Side-chain choices in a minibinder for a nucleoid DNA-binding protein

The target, a nucleoid DNA-binding protein from Oxalobacteraceae: MTQKAFALVLQDLRDGRTHSELTVGMKELLAAVRDTGKAGTITLELKVKPTARGNEVSKVVITDKVTIKAPKPERGDDYFFVTDDDNLSRNHPRQHTLDLREAGSGKPVELKEAMQ

The starting minibinder, 67 residues long: GDTDDEEDDQEFQAVASRDGGNLTLKITIEIFDADDDDRDEEDVLERFLEAIEEMLERLMRFRRRSS

The two are predicted to dock like this:
């Protein structure tokens, strides 16, 4: 019939906070899906309970819960080599062992050639 | 191999239960990346809200009348 009731009720839940959570959450979820290529969800849970039972029900209690599961952006992989000392290095562990010694004054030294 | 994802836009699932006069509605929308730039955020949100409204109206009307 004419009943605009539930659109208005939904917008009015918790003084508009539920609607706002859904609106912001949808935008954030769509952005996250775009950024990650992974799926996400929004769930709205509503419970409707009468406050009285039997002869007359004059009021109901509505409880809502919004849950948003947005995918996380990929952080990207980085790779390091493990040195003989169990440290991490961006250089191959058998590339050169003492090149830094020659750079003691802050001169950059290319790592491709060292004396043998 | 064939990779065919035809329902990658959005999906609705709704669960309704009745326990002793209490009504619980749980509706979920799942959104997939379809790699399309034509996905309208406002349309998706509006459809979700409309689905919630319709399900809630049905549950409220289905709620028994007192005698």
């Amino acid at each position: 019939m004419t009943q605009k009731a539930f659109a208005l009720v939904l917008q009015d839940l918790r003084d508009g906070r539920t609607h706002s959570e859904l609106t912001v959450g949808m935008k954030e979820l769509l952005a996250a899906v775009r950024d990650t290529g992974k799926a996400g969800t929004i769930t709205l849970e509503l419970k409707v309970k009468p406050t009285a039972r039997g002869n007359e029900v004059s009021k109901v209690v509505i409880t809502d819960k919004v849950t948003i599961k947005a995918p996380k952006p990929e952080r990207g992989d980085d790779y390091f080599f493990v040195t003989d000392d169990d440290n991490l290095s961006r250089n191959h562990p058998r590339q050169h062992t003492l090149d830094l010694r020659e750079a003691g004054s802050g001169k950059p030294v290319e790592l491709k050639e060292a004396m043998q | 191999g064939d990779t065919d994802d035809e329902e990658d836009d959005q999906e609705f699932q709704a669960v309704a239960s009745r326990d002793g006069g209490n009504l619980t509605l749980k509706i979920t929308i799942e959104i997939f990346d379809a790699d399309d730039d034509d996905r309208d955020e406002e349309d998706v949100l509006e459809r979700f809200l409309e689905a919630i409204e319709e399900m809630l109206e049905r549950l409220m009307r289905f709620r028994r009348r007192s005698s």

The site combines an exposed strand with a helical surface. The binder's second strand pairs with target Gly40 to Val48 through backbone hydrogen bonds. Its helix lies against target Phe6, Leu22, Met26 and Leu30, and the connecting loop passes target Arg34 and Gly37. All structures and binding effects described here are calculated, not measured.

Every mutation is in the binder. Each mutant is compared with the parent, the best design so far, which stays in place unless a replacement is stated.

1. Glycine 21 goes to lysine and aspartate 33 to proline, both in loops. Gly21 grazes target Val48 and Pro50, while Asp33 rests on target Gly37. The pair is computed to be favorable and becomes the parent. Lys21 packs against target Pro50, and Pro33 against target Val33, Gly37, Lys38 and Ala39. Proline's rigid ring may brace the loop, though either mutation could supply the gain.

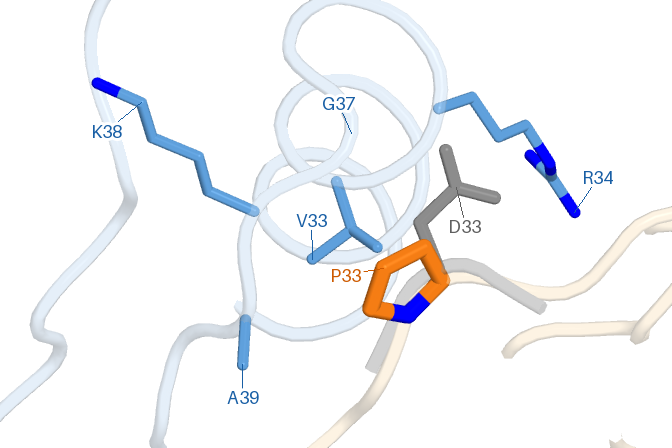
Aspartate 33 to proline beside target Val33, Gly37, Lys38 and Ala39, with the old side chain gray, the new one orange and target residues blue. Dashes in these pictures mark polar contacts in a single prediction; the text counts only contacts that most of the models share.

2. Aspartate 38 to phenylalanine accompanies arginine 65 to lysine. Asp38, in the loop, brushes target Arg34; helical Arg65 has no lasting contact. This mutant is expected to reduce affinity. Phe38 still only skims the arginine, and Lys65 stays clear of the target. Trading a negative charge near arginine for a ring with little to pack against may be the cost.

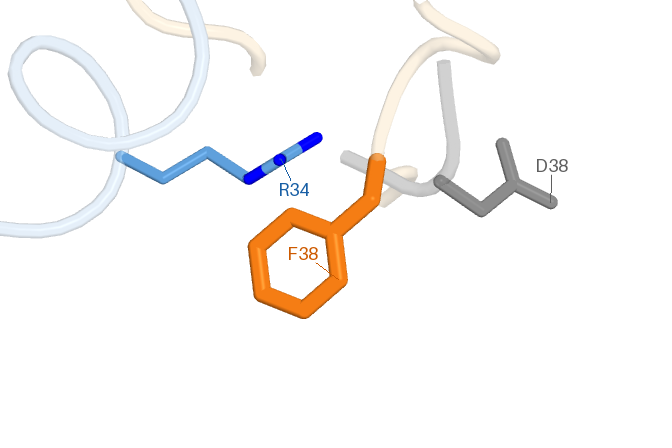
Aspartate 38 to phenylalanine near target Arg34.

3. In the helix, phenylalanine 48 changes to tyrosine and glutamate 57 to leucine. Phe48 lies on target Ile42 and Leu44, and Glu57 just reaches target Gln3. Predicted affinity is about the same. Tyr48 keeps the Ile42 contact and hydrogen-bonds to the backbone of target Leu44, while Leu57 makes no steady contact. The new bond may merely repay the cost of taking a hydroxyl out of water.

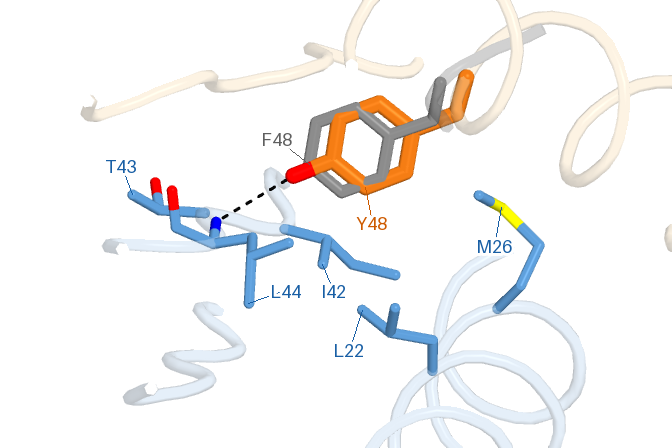
Phenylalanine 48 to tyrosine among target Leu22, Met26, Ile42 and Leu44.

4. Phenylalanine 48 to arginine is paired with phenylalanine 62 to methionine. The first ring covers target Ile42 and Leu44; the second, farther along the helix, makes no regular contact. The result is computed to be strongly unfavorable. No reliable binding arrangement emerges, so new contacts cannot be assigned. A charge probably suits this hydrophobic patch much less than either aromatic ring does.

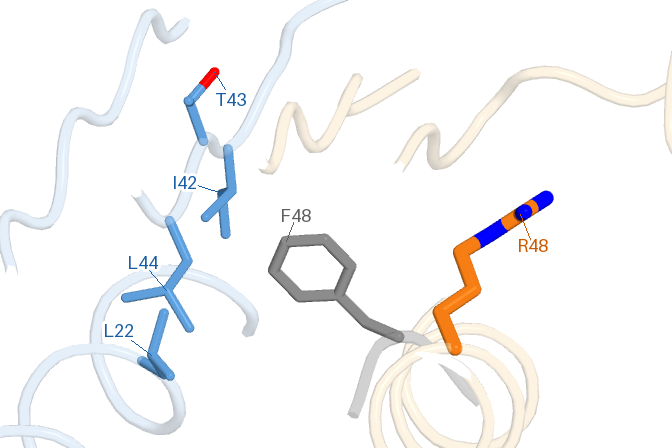
Phenylalanine 48 to arginine, overlaid on the parent's pose, with target Leu22, Ile42 and Leu44.

5. Leucine 25 becomes tryptophan, and leucine 45 becomes tyrosine. In the strand, Leu25 pairs with the backbone of target Leu46; in the helix, Leu45 meets target Leu22 and Thr23. Together they are expected to reduce affinity. Trp25 preserves the pairing, and Tyr45 hydrogen-bonds to target His19 while touching Leu22 and Met26. However, binder Phe48 loses target Ile42 and binder Ile52 loses target Leu44, suggesting that the added bulk disturbs neighboring packing.

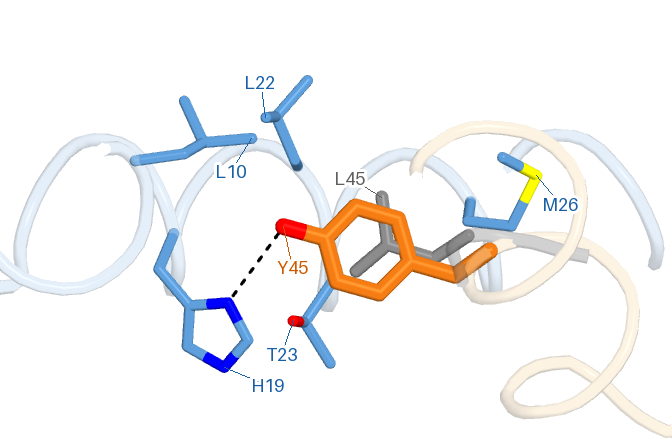
Leucine 45 to tyrosine with target His19, Leu22, Thr23 and Met26.

6. Leucine 23 to glutamate comes with leucine 49 to phenylalanine. Leu23 pairs with the backbone of target Val48, and helical Leu49 lightly touches target Leu10, His19 and Leu22. A large reduction in affinity is expected. Glu23 retains the pairing and Phe49 presses on those same helix residues, but binder Lys21 and Asn22 come off target Pro50 and Lys49. Either the charge or the larger ring could be unsettling the strand.

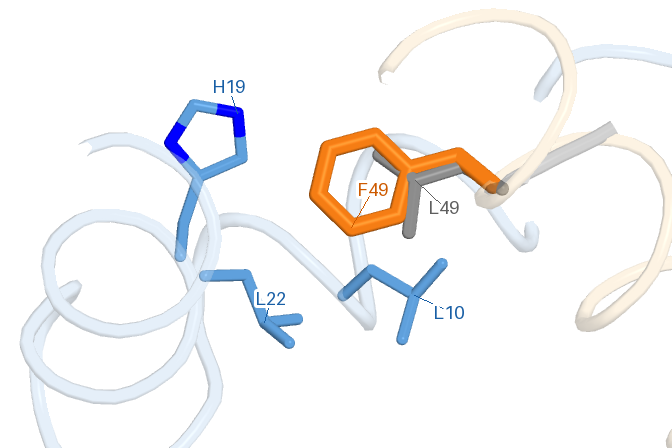
Leucine 49 to phenylalanine facing target Leu10, His19 and Leu22.

7. Aspartate 40 changes to leucine and leucine 56 to phenylalanine. Asp40, in the loop, grazes target Leu30, while helical Leu56 sits on target Phe6. The combination is computed to be unfavorable. Phe56 stays on Phe6, and Leu40 finds no steady partner. Binder Asp37 loses its salt bridge to target Arg34, and binder Arg39 its backbone hydrogen bond to that residue, so a shifted loop may be responsible.

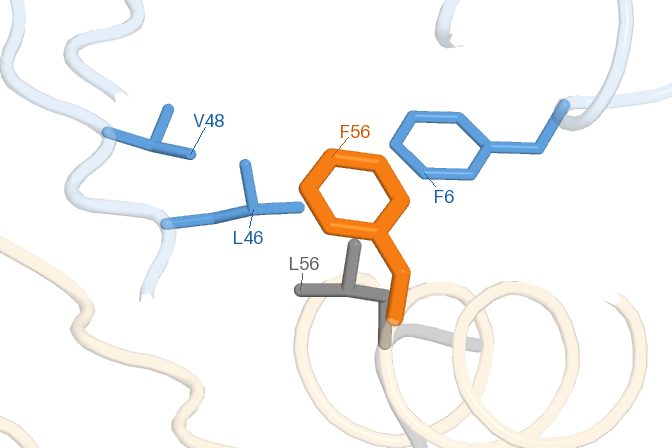
Leucine 56 to phenylalanine near target Phe6, Leu46 and Val48.

8. Isoleucine 52 goes to threonine and serine 67 to glutamine. Helical Ile52 contacts target Leu44, whereas terminal Ser67 has no stable partner. This pair is expected to enhance affinity and is carried forward as the parent. Thr52 now packs against target Leu10, and Gln67 remains free. A smaller branched side chain may let the helix settle more comfortably, although its effect is not isolated.

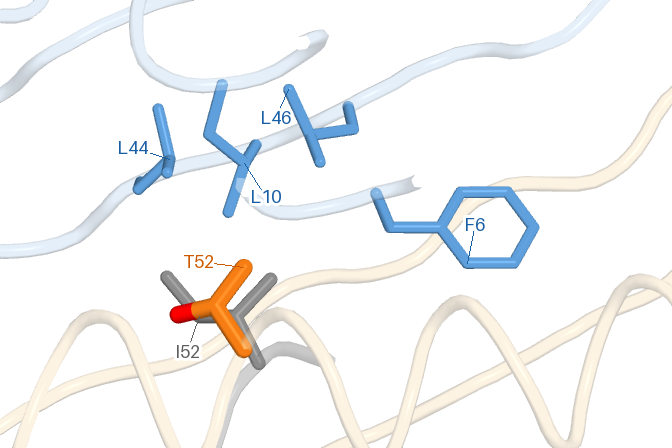
Isoleucine 52 to threonine among target Phe6, Leu10, Leu44 and Leu46.

9. Isoleucine 27 to valine joins glutamate 57 to alanine. Ile27 pairs with the backbone of target Leu44, and Glu57 rests on target Phe6. The computed effect is roughly neutral. Both contacts survive. Valine keeps the branching that suits a strand, and position 57 appears not to need its charge.

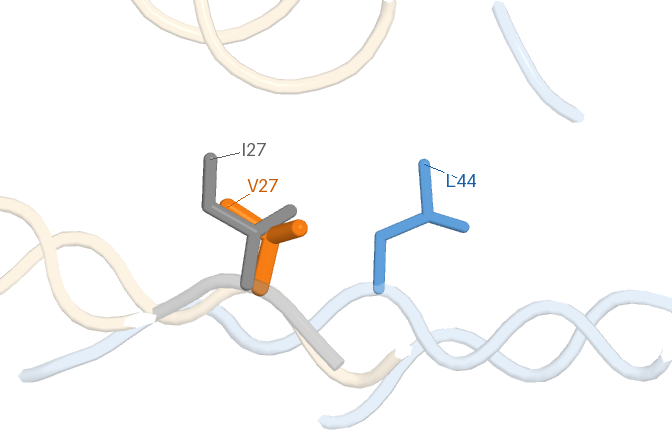
Isoleucine 27 to valine opposite target Leu44.

10. Isoleucine 27 to valine is now combined with proline 33 to isoleucine. Ile27 bonds to the backbone of target Leu44, and Pro33 nestles against target Val33 and Gly37 to Ala39. The mutant is expected to reduce affinity sharply. Val27 keeps its pairing, but Ile33 shifts to target Val33 and Arg34, and binder Asp37 loses its salt bridge. Since Val27 is tolerated in mutant 9, losing proline is the likelier cause.

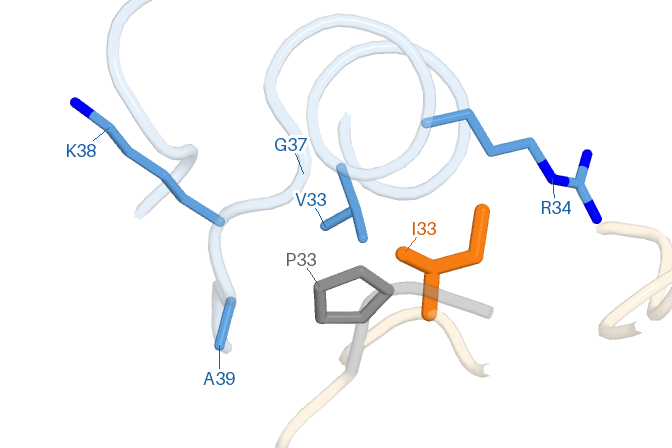
Proline 33 to isoleucine with target Val33, Arg34, Gly37, Lys38 and Ala39.

11. Leucine 25 becomes lysine, and arginine 39 becomes tryptophan. Leu25 both pairs with and packs against target Leu46; Arg39 lies on target Leu30 and makes a backbone hydrogen bond to target Arg34. These mutations are computed to be highly unfavorable. The model cannot place the binder with confidence. Lysine may bring charge into a nonpolar seam, and tryptophan may distort the loop.

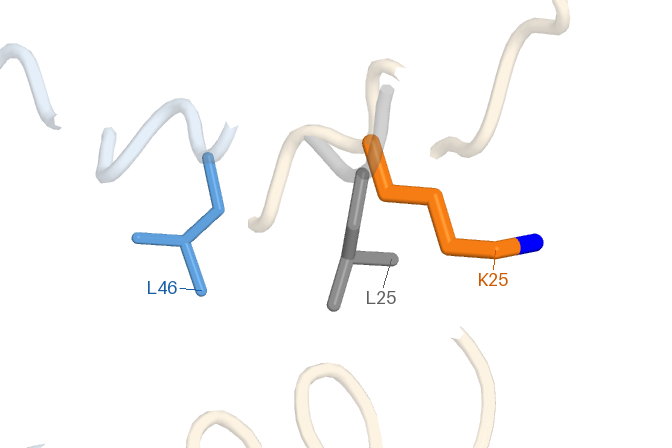
Leucine 25 to lysine beside target Leu46.

12. Isoleucine 29 to threonine is made with leucine 49 to aspartate. In the strand, Ile29 packs against target Met26 and Ile42, while Leu49 skims target Leu10, His19 and Leu22. Affinity is expected to fall. Thr29 keeps only its backbone pairing with Ile42, and Asp49 lies against Leu10. Both mutations put polar groups near hydrophobic surface, a plausible reason for the loss.

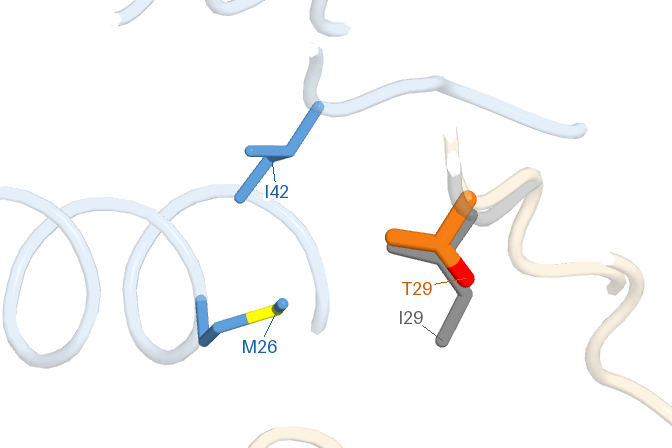
Isoleucine 29 to threonine next to target Met26 and Ile42.

13. Arginine 39 changes to methionine and leucine 49 to phenylalanine. Arg39 contacts target Leu30 and Arg34, and Leu49 sits at the edge of target Leu10, His19 and Leu22. The computed effect is very unfavorable. Met39 keeps the backbone bond but leaves Leu30, and binder Asp37 loses its packing and backbone bond with target Arg34. Phe49 again packs more closely in a poorer design, hinting at crowding, though Met39 may share the blame.

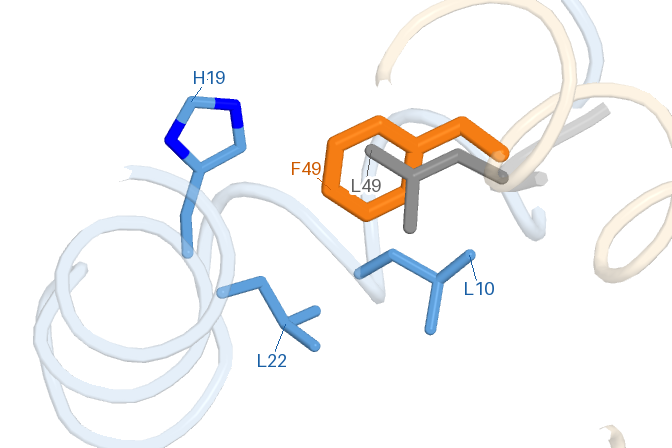
Leucine 49 to phenylalanine alongside target Leu10, His19 and Leu22.

14. Proline 33 to leucine and arginine 39 to methionine both alter the loop. Pro33 fits against target Val33 and Gly37 to Ala39, while Arg39 meets target Leu30 and Arg34. A steep drop in affinity is expected. Leu33 only brushes target Val33 and Arg34, Met39 retains just Leu30, and binder Asp37 loosens its hold on Arg34. Hydrophobicity alone seems unable to replace the loop's original shape.

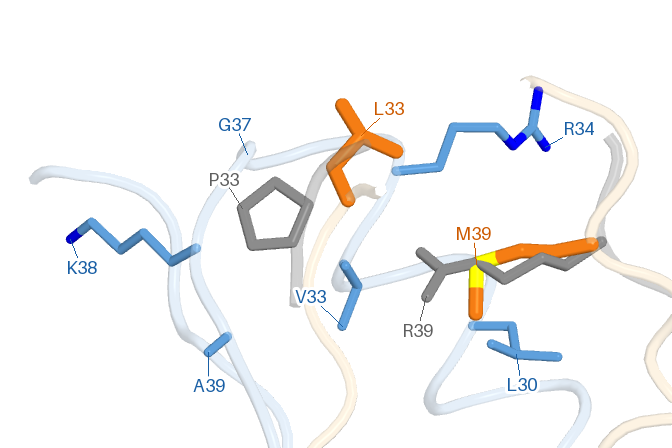
Proline 33 to leucine and arginine 39 to methionine near target Leu30, Val33, Arg34 and Gly37 to Ala39.

15. Isoleucine 31 goes to valine and aspartate 37 to valine. Ile31 ends the strand, pairing with target Gly40 and touching target Leu29 and Val33. Asp37 holds target Arg34 through packing, a backbone hydrogen bond and a salt bridge. The pair is computed to be strongly unfavorable. Val31 keeps its contacts and adds target Leu30, but Val37 disengages and binder Arg39 loses its bond to Arg34. This points toward the missing aspartate.

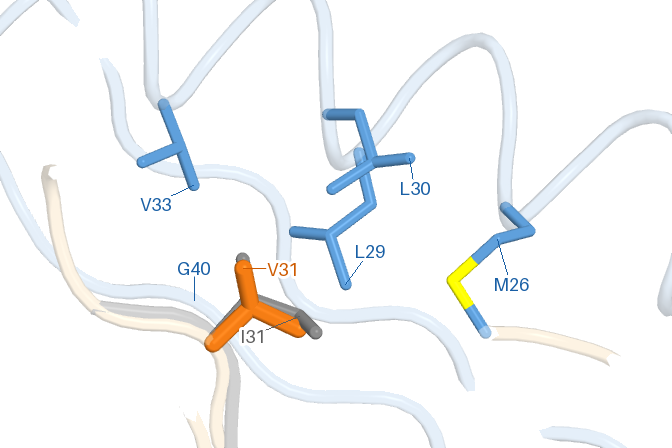
Isoleucine 31 to valine among target Leu29, Leu30, Val33 and Gly40.

16. Isoleucine 27 becomes tryptophan, and isoleucine 31 becomes tyrosine. They pair with target Leu44 and Gly40 respectively, and Ile31 also touches target Leu29 and Val33. This mutant is expected to reduce affinity greatly. The pairing persists, but Tyr31 trades target Val33 for Leu30, and binder Glu53 and Glu57 lose target Ala7 and Phe6. The large rings probably push the binder's helix out of position.

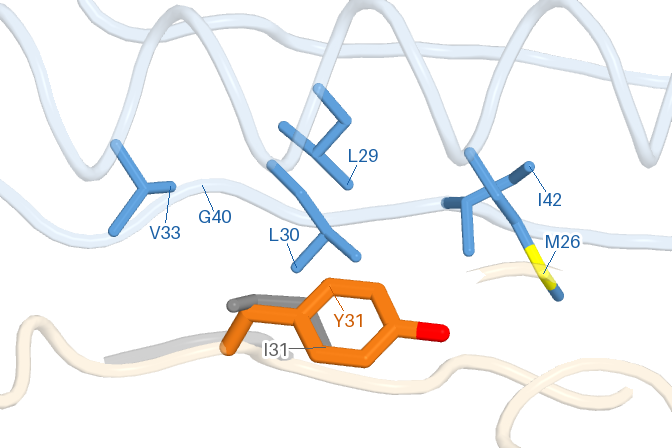
Isoleucine 31 to tyrosine with target Met26, Leu29, Leu30, Val33 and Gly40.

17. Isoleucine 31 to methionine accompanies proline 33 to asparagine. Ile31 packs against target Leu29 and Val33, and Pro33 against target Val33 and Gly37 to Ala39. The change is computed to be very unfavorable. Met31 leaves Val33 and reaches target Met26 and Leu30, while Asn33 keeps only Gly37. Binder Glu57 and Met60 also lose target Phe6. More flexible residues may define this corner less precisely.

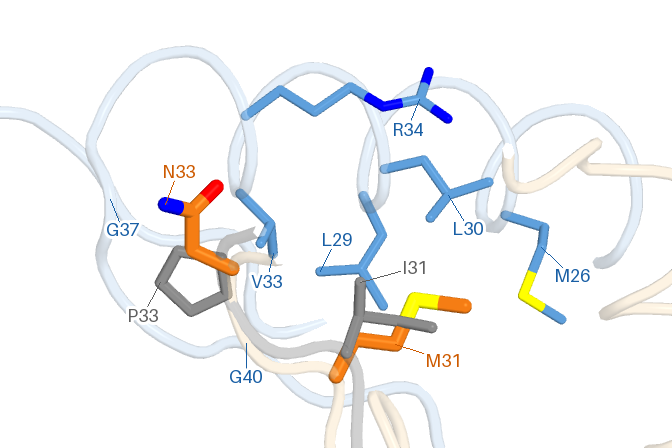
Isoleucine 31 to methionine and proline 33 to asparagine near target Met26, Leu29, Leu30, Val33 and Gly37.

18. Leucine 23 changes to tyrosine and aspartate 37 to isoleucine. Leu23 pairs with target Val48, and Asp37 forms the salt bridge to target Arg34. Much weaker affinity is expected. Tyr23 maintains the pairing, but Ile37 makes no lasting contact and binder Arg39 releases Arg34. The resemblance to mutant 15 suggests that the loop needs its aspartate, though Tyr23 may contribute.

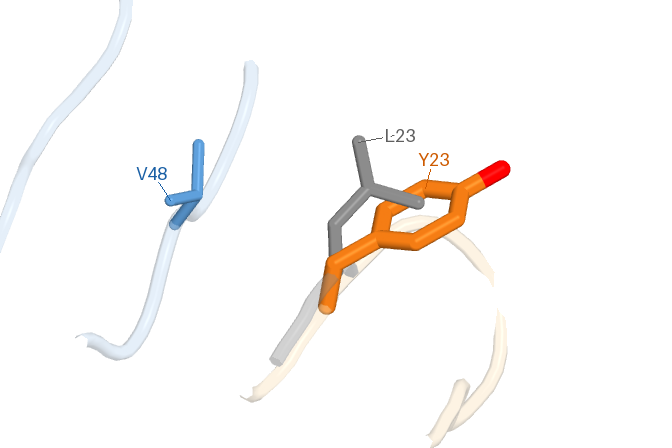
Leucine 23 to tyrosine opposite target Val48.

19. Isoleucine 31 to valine is paired with glutamate 53 to alanine. Ile31 contacts target Leu29, Val33 and Gly40, and helical Glu53 lies on target Phe6, Ala7 and Leu10. The mutant is computed to be favorable and becomes the parent. Val31 retains Leu29 and the Gly40 pairing, while Ala53 retains Phe6 and Ala7. No added contact explains the gain, but removing a charge from a nonpolar surface may help. Val31's presence here also strengthens the case against Val37 in mutant 15.

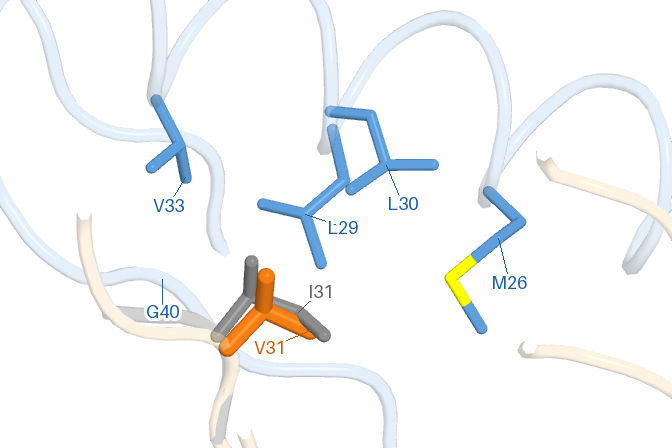
Isoleucine 31 to valine beside target Met26, Leu29, Val33 and Gly40.

Mutant 19 is the best design overall, with a confidently modelled interface and a large predicted improvement over the start. It carries Lys21, Val31, Pro33, Thr52, Ala53 and Gln67.

Its sequence: GDTDDEEDDQEFQAVASRDGKNLTLKITIEVFPADDDDRDEEDVLERFLEATAEMLERLMRFRRRSQ

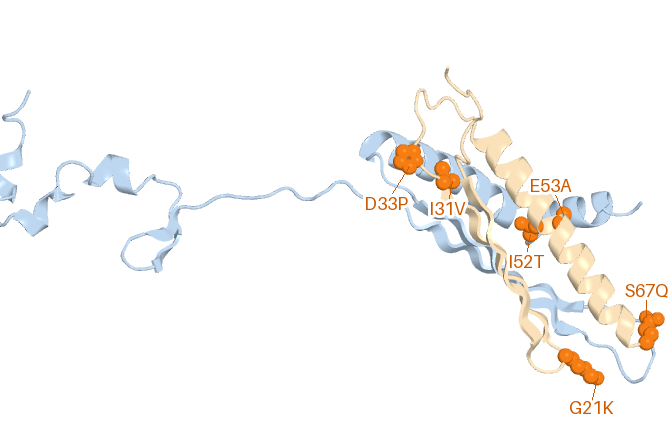
The final complex, with the target pale blue, the binder pale orange and side chains that differ from the start as orange spheres.

The predictions favor a binder whose positions 23, 25, 27, 29 and 31 pair with the target's strand and carry aliphatic side chains: leucine at 23 and 25, isoleucine at 29, and isoleucine or valine at 27 and 31. Mutants with charges or large rings along this strand fare worse, even when the backbone bonds survive.

In the binder's loop, the predictions favor Pro33 against target Val33 and Gly37 to Ala39, Asp37 as the charged partner of target Arg34, and Arg39 beside target Leu30. Hydrophobic replacements in this loop are best avoided.

On the binder's helix, they favor phenylalanine or tyrosine at 48 by the target's strand, leucine at 45, 49 and 56, and small residues at 52 and 53 facing target Phe6, Ala7 and Leu10. Charge at 48 or 49 and extra bulk at 45, 49 or 56 appear only in poorer designs. Because the mutations come in pairs, these preferences remain inferences, but together they suggest that a close fit matters more to this target than added contact.